# Reading a nanobody interface on a maltose acetyltransferase domain protein

The target, a maltose acetyltransferase domain-containing protein from Lactobacillus intestinalis: MDSDLEKMLAGQPHNPASPVLSQMSQLAHRLCRDYSLHTETDKVERDAILDKLFPDHKDGIHVQGPVNVDYGKFTHIGKEFFANFNFTVLDGASVTIGDNVCVGLM

The starting nanobody: DVQLVESGGGVVQPGGSLRLSCVASGYSSDIFYAGWYRQAPGKEREKVAHIVGDTYIRYADSAKGRFTISRDESKNTVYLQMNSLRPEDTAAYYCRAELLTDYDDYWGQGTLVTVSS

A model of the two together, with the target as the first chain:
């Protein structure tokens, strides 16, 4: 495992510009951009992107978009998650979201 | 050139057990996500179980208590132990993976499980 990735996940000082971490964040950002290019009527395409971006999510996920993450992989999402506009998570450390959580409501 | 090869499917009587294996090869980083999906004839593919890293294991309600997902990092293999099998578990079973440092989906070709008397 990459040394800076190990340090990051352990909450230690690390280089976010390392080649491995840089590549991971760039790929995640591309997925986020792709997500914003689809409308809510493109449910199949949007769900496929969410599966790649947040591989550890349970059923009932809804993300209005835009979405912004550092990586996505280190965000763990429970059942019936609803995120309104501009959901942003900086998952340079593991982030856990429980069941029936709503984010970005007025 | 990531390849996932499933094995362990077959025909079994109700109440029986099968252990599916998914062997991964041709990758440049560790497997981060591994999951088992199934598709019965005329139905959409559905998730059965997944394991993320070492600590995040999830099961579909239909599999809970009967199926166990596990991995052996030394063999780059992900297992699905299926116990107390029922006719409704009859399906093609697929392994899905994501590597730690990329975001592409990798799928196996599937292994068939038939539960009938």
């Amino acid at each position: 495992m990459d040394s800076d990735l190990e340090k990051m996940l352990a909450g230690q000082p690390h280089n976010p510009a390392s080649p491995v971490l840089s590549q991971m964040s760039q790929l995640a950002h591309r997925l986020c951009r792709d997500y914003s290019l689809h409308t809510e009527t493109d449910k199949v395409e949007r769900d496929a992107i969410l599966d790649k971006l947040f591989p550890d999510h349970k059923d009932g996920i809804h993300v209005q978009g835009p979405v912004n993450v550092d990586y996505g992989k280190f965000t763990h999402i429970g059942k019936e998650f609803f995120a309104n506009f501009n959901f942003t998570v900086l998952d340079g450390a593991s982030v856990t979201i429980g069941d029936n959580v709503c984010v970005g409501l007025m | 050139d990531v390849q996932l090869v499933e094995s362990g499917g077959g025909v079994v009587q109700p109440g029986g057990s099968l252990r599916l294996s998914c062997v991964a090869s041709g990758y440049s980083s560790d497997i981060f996500y591994a999951g088992w999906y199934r598709q019965a004839p005329g139905k959409e593919r559905e998730k059965v179980a997944h394991i993320v890293g070492d600590t995040y294991i999830r099961y579909a309600d239909s599999a809970k208590g009967r199926f166990t997902i596990s991995r052996d990092e030394s063999k780059n293999t992900v297992y699905l132990q299926m116990n107390s099998l029922r006719p409704e578990d009859t399906a093609a079973y697929y392994c899905r993976a994501e590597l730690l440092t990329d975001y592409d989906d990798y799928w196996g070709q599937g292994t068939l499980v038939t539960v009938s008397s």

Residues are numbered sequentially along each chain, without an antibody numbering scheme. On the target, the site spans a hydrophobic helical patch (M24, L27, A28, L31), a helix bearing D51 and K52, a charged loop from P55 to D59, and a stretch from Y71 to K79. Every structure and outcome here is computed, so binding is a model's prediction rather than a measurement. Each variant is compared with the parent sequence, the best design up to that point.

## CDR3 and CDR1, from D51 to F74

What does R96->N do in CDR3, where the arginine hydrogen bonds to the backbone of target D51? Predicted binding is weaker, and the model cannot place the nanobody with confidence. Asparagine may be too short to reach that backbone.

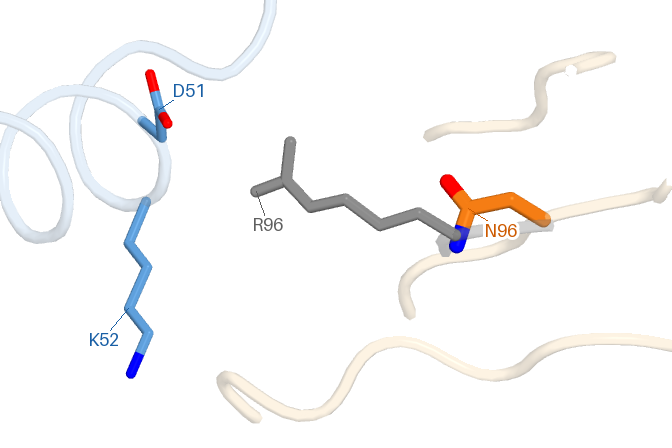
R96->N near target D51 and K52, with the old side chain gray, the new one orange and target residues blue. Only one of the repeated predictions is pictured each time, with dashes for its possible hydrogen bonds; the text goes by what most predictions agree on, which may be fewer bonds.

In CDR1, F32 rests against target P55, K73 and F74, so what follows from F32->Y? The mutation is predicted to strengthen binding, and it enters the parent sequence. The ring keeps all three contacts and gains a hydrogen bond to the K73 backbone, probably through its new hydroxyl.

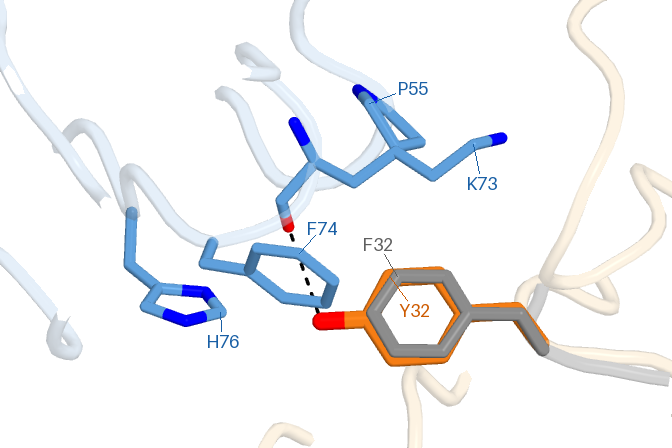
F32->Y with target P55, K73, F74 and H76.

How about E98->I, at a CDR3 glutamate that lies against target K52 and P55 and forms a salt bridge with K73? Predicted affinity is about the same, and the parent keeps E98. Isoleucine only grazes the target and binder Y32 loses P55, but the backbone of binder L100 gains a hydrogen bond to K73, which may compensate.

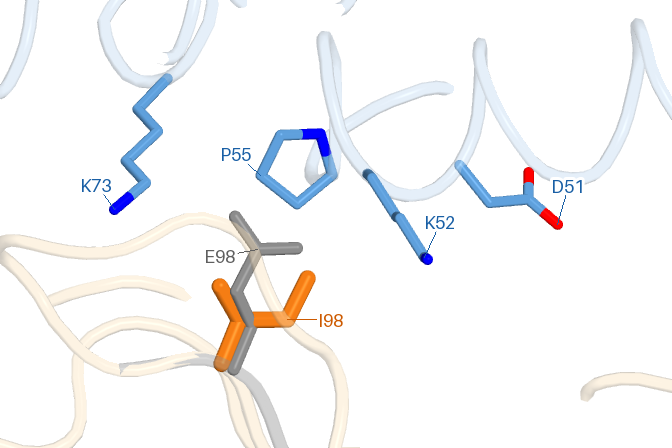
E98->I with target D51, K52, P55 and K73.

## Around P55 and D56

Y56 in CDR2 leans on target D56 and H76. What happens with Y56->R? The predicted effect is negative. The nanobody adopts a different pose, with the arginine forming salt bridges to target D51 and D59 and a hydrogen bond to the H57 backbone. In this background, those bonds apparently do not make up for leaving the original arrangement.

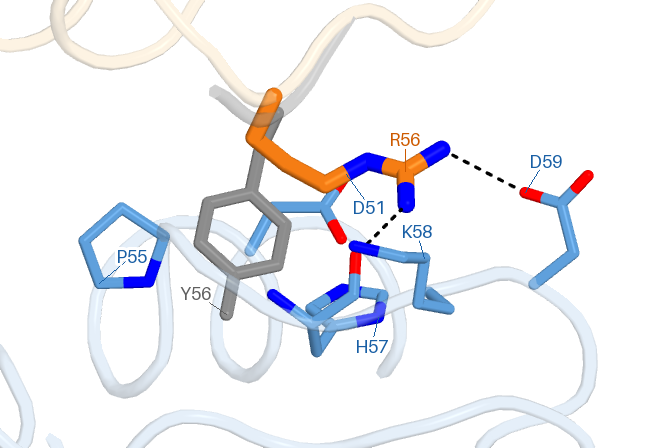
Y56->R with target D51, P55, H57 and D59, the old binder laid onto the new pose.

What does Y33->W do to a CDR1 position that sits against target P55? Predicted binding is much weaker. Tryptophan still touches P55 and hydrogen bonds to its backbone, but binder Y32, Y56 and E98 each lose a contact. The larger ring probably pushes its neighbors off the surface.

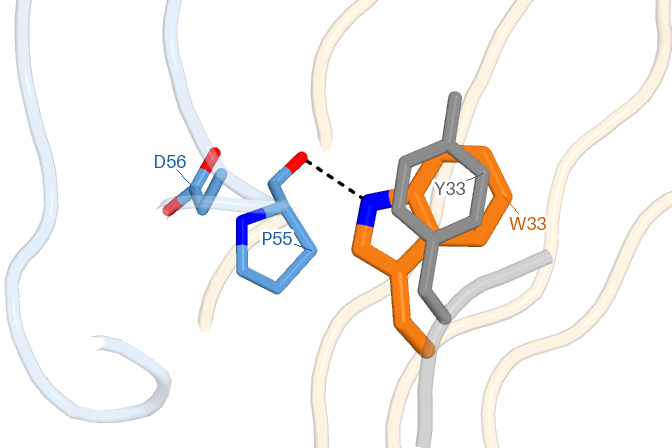
Y33->W with target P55 and D56.

Binder R58 forms a salt bridge with target D56 and lies against K58, while Y103 covers the helical patch, touches Y71 and K73, and hydrogen bonds to the Y71 backbone. How does R58->P + Y103->G fare? By the model, this variant is far less likely to bind, and no reliable pose emerges. Proline could distort CDR2 and glycine removes a broad contact, but their effects cannot be separated here.

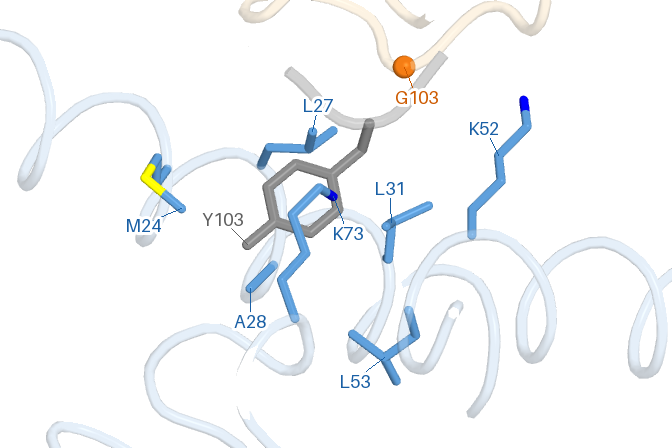
Y103->G with target M24, L27, A28, L31 and K73.

And V52->R, at a CDR2 valine that touches target D56? Predicted affinity is much lower, and the pose is uncertain. Although an aspartate is close by, there may be no room for so long a side chain.

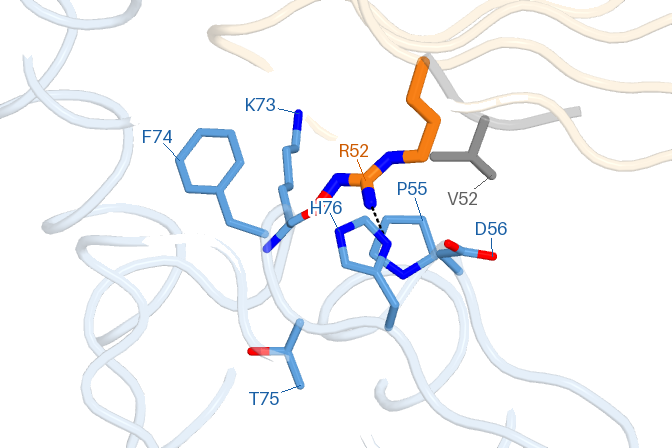
V52->R with target P55, D56, K73 and H76.

What comes of Y56->S, which takes the binder's ring away from target D56 and H76? Predicted binding is essentially unchanged, so the parent stays. Serine hydrogen bonds to target D56, suggesting that a small polar group can stand in for the ring.

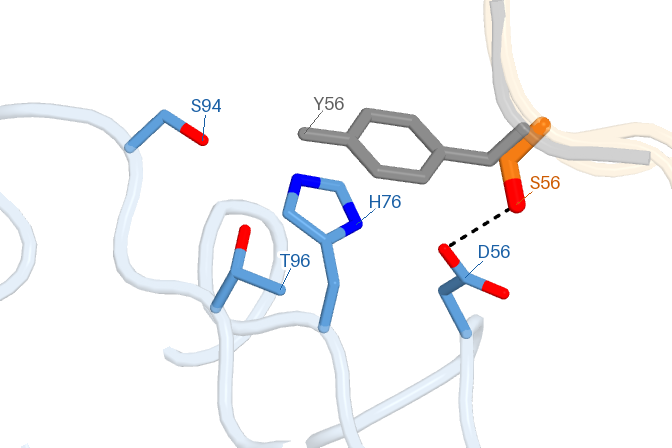
Y56->S with target D56, H76, S94 and T96.

Binder R58 pairs with target D56 but also sits near the like charge of K58. What does R58->Y bring? Predicted binding is stronger, and the mutation is carried forward. Tyrosine lies along target K58, D59 and K79 and hydrogen bonds to D59, while binder H50 now presses against D56. Wider contact and relief from repulsion plausibly outweigh the lost salt bridge.

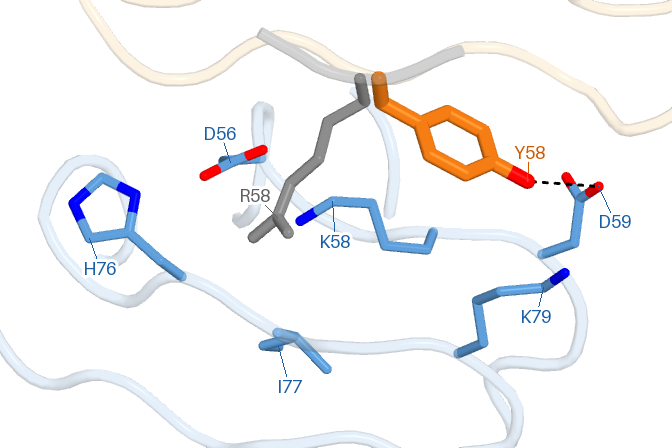
R58->Y with target D56, K58, D59 and K79.

## The helical patch and the base of CDR2

What about Y56->Q + Y103->L, changing both the binder's ring on target D56 and H76 and its ring on the helical patch? The predicted effect is strongly negative, and the model settles on no trustworthy pose. Since position 56 tolerates serine, suspicion falls on Y103, though this pair cannot prove it.

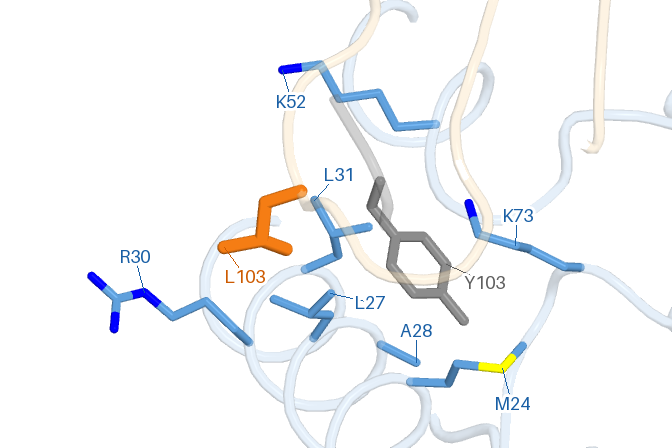
Y103->L with target M24, L27, A28, L31 and K73.

H50 in CDR2 touches and hydrogen bonds to target D56, and L99 in CDR3 bonds to K73 through its backbone. Where does H50->R + L99->Q lead? Predicted affinity is far lower, without a dependable pose. Glutamine could in principle keep a backbone bond, which points tentatively to position 50.

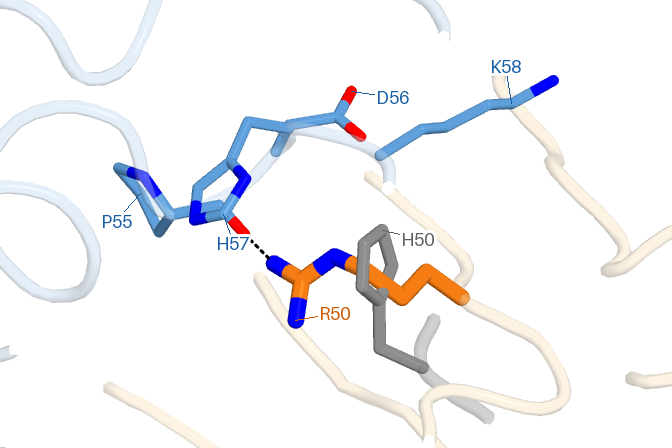
H50->R, from the double mutation, with target P55, D56, H57 and K58.

What does H50->R do alone, replacing the histidine on target D56? It is predicted to weaken binding greatly, even with L99 intact. Arginine bonds to the P55 backbone instead of D56, and binder Y58 loses its hold on D59 and K79. Binder R96 regains a bond to the D51 backbone, but the long side chain seems to disrupt the fit of CDR2.

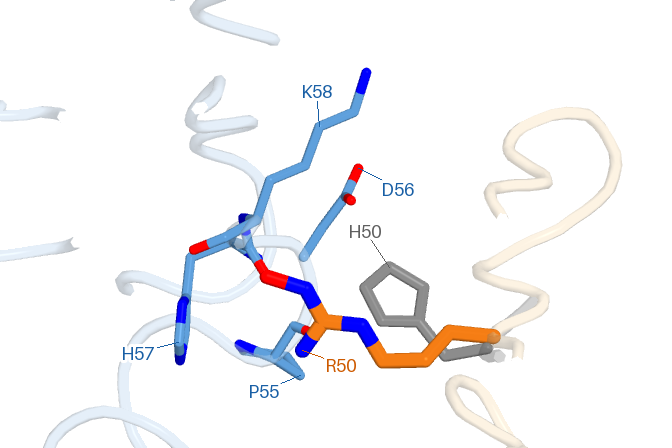
H50->R alone, with target P55, D56, H57 and K58.

And Y103->S by itself, at the CDR3 ring spanning the helical patch, Y71 and K73? Predicted binding is much weaker. Serine makes only a backbone hydrogen bond to target K52. Binder L100 and T101 pick up contacts with M24 and Q23, while Y58 and E98 lose some of theirs. The ring probably anchors the whole interface, which fits the glycine and leucine variants too.

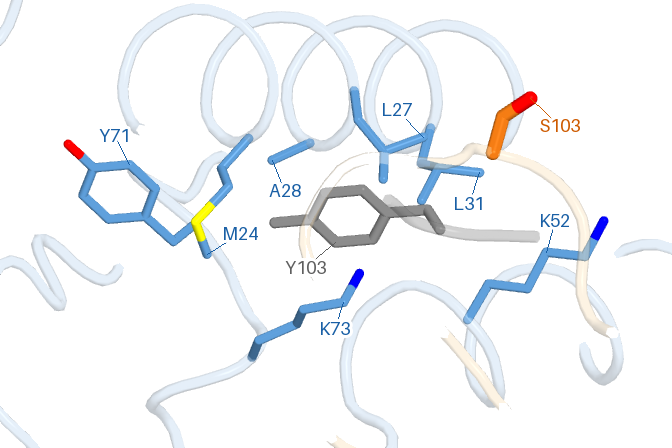
Y103->S with target M24, L27, A28, L31, K52 and Y71.

## H76, K79 and the flanks of CDR3

A34 in CDR1 has no steady target contact, and binder Y56 still lies on target D56 and H76. What does A34->T + Y56->R give? Predicted affinity is higher, and both mutations join the parent sequence. R56 touches and hydrogen bonds to H76, binder R96 bonds to the D51 backbone, and T34 makes no lasting contact. Y56->R lowered predicted binding earlier, so context appears to matter. Either T34 or Y58, acquired since then, may explain the difference, and neither new mutation can take the credit alone.

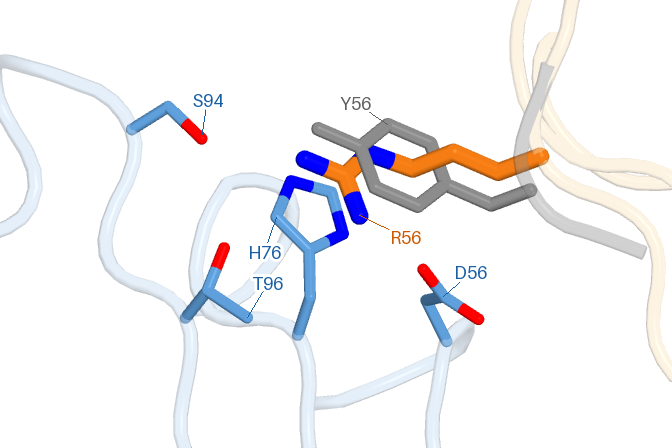
Y56->R with target D56, H76, S94 and T96.

Binder Y58 spans target K58, D59 and K79, and D105 in CDR3 touches K52. How does Y58->A + D105->E compare? The model rates it less likely to bind. Alanine reaches only K58, while glutamate keeps K52. Binder R56 gains a salt bridge to D56 and T101 touches V20, but R96 loses packing against D51. The missing ring is the likelier cause, though it is not isolated.

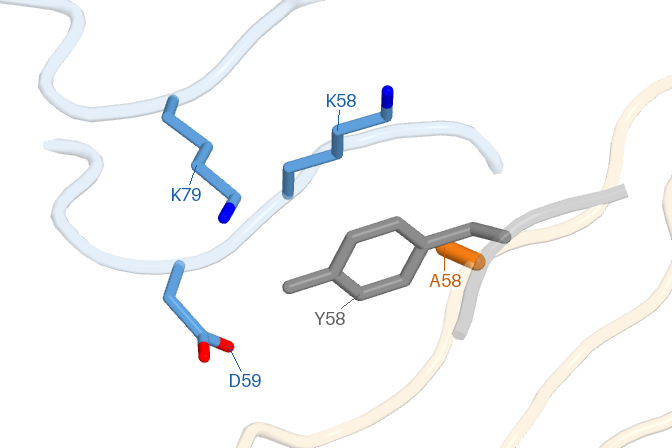
Y58->A with target K58, D59 and K79.

What follows from R96->M + L100->V in CDR3, where the arginine holds the backbone of target D51 and the leucine touches L5 and F74? The predicted effect is large and negative. Methionine makes no steady contact, valine keeps only L5, and binder E98 loses K52, although R56 gains a hydrogen bond to target T96. Losing the arginine may matter, as with R96->N, but so may the shorter reach of valine.

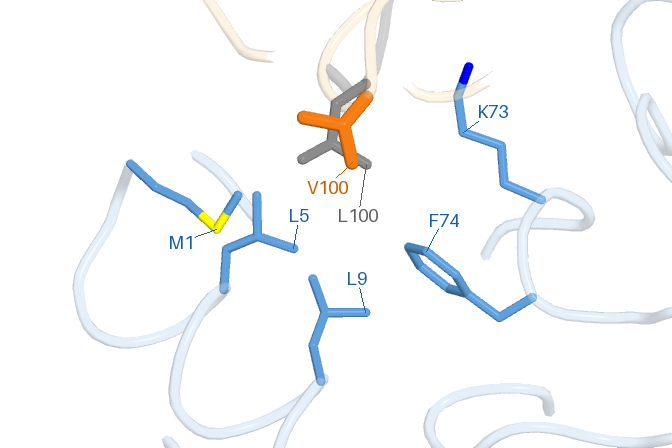
L100->V with target M1, L5, L9, K73 and F74.

What does Y58->L do in place of the binder's ring across target K58, D59 and K79? Predicted binding is weaker. Leucine, like alanine, touches only K58. Being uncharged therefore seems insufficient, and tyrosine's reach and hydroxyl probably contribute.

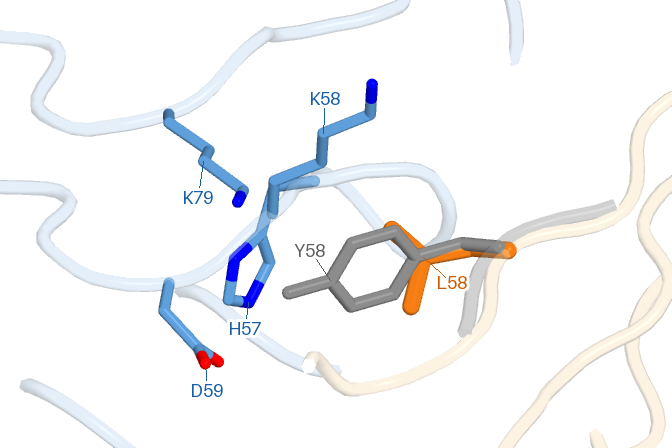
Y58->L with target H57, K58, D59 and K79.

## What this target wants from a binder

The best design carries F32->Y + A34->T + Y56->R + R58->Y. Its predicted binding is much stronger than that of the start, and its interface is modelled with confidence.

Its sequence: DVQLVESGGGVVQPGGSLRLSCVASGYSSDIYYTGWYRQAPGKEREKVAHIVGDTRIYYADSAKGRFTISRDESKNTVYLQMNSLRPEDTAAYYCRAELLTDYDDYWGQGTLVTVSS

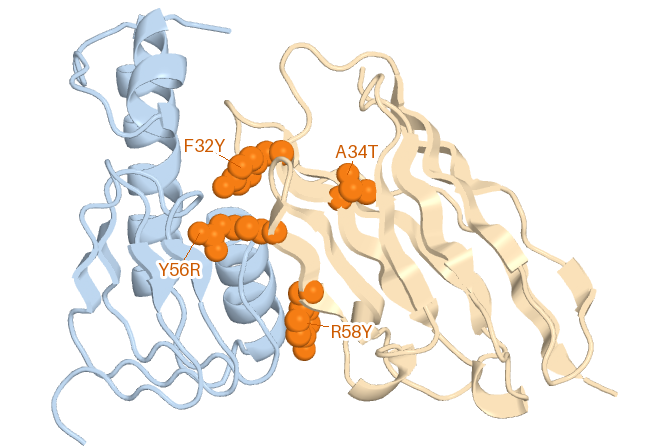
The final complex, with the target pale blue, the binder pale orange and side chains that differ from the start as orange spheres.

The predictions favor three binder tyrosines that combine packing with a hydrogen bond: Y103 on the helical patch and the Y71 backbone, Y32 against P55, F74 and the K73 backbone, and Y58 across K58, D59 and K79. They also favor keeping Y33 on target P55, the compact H50 and V52 on D56, and the long, polar R96 within reach of D51.

Binder position 98 tolerates losing its salt bridge. Position 56 accepts tyrosine or serine, while arginine is favored only in the design that also has T34 and Y58.

The predictions argue against arginine at binder positions 50 and 52, tryptophan at 33, and shrinking the side chains at 58, 96 or 103. Although this surface is rich in charge, the model favors a close fit over simply supplying the opposite charge.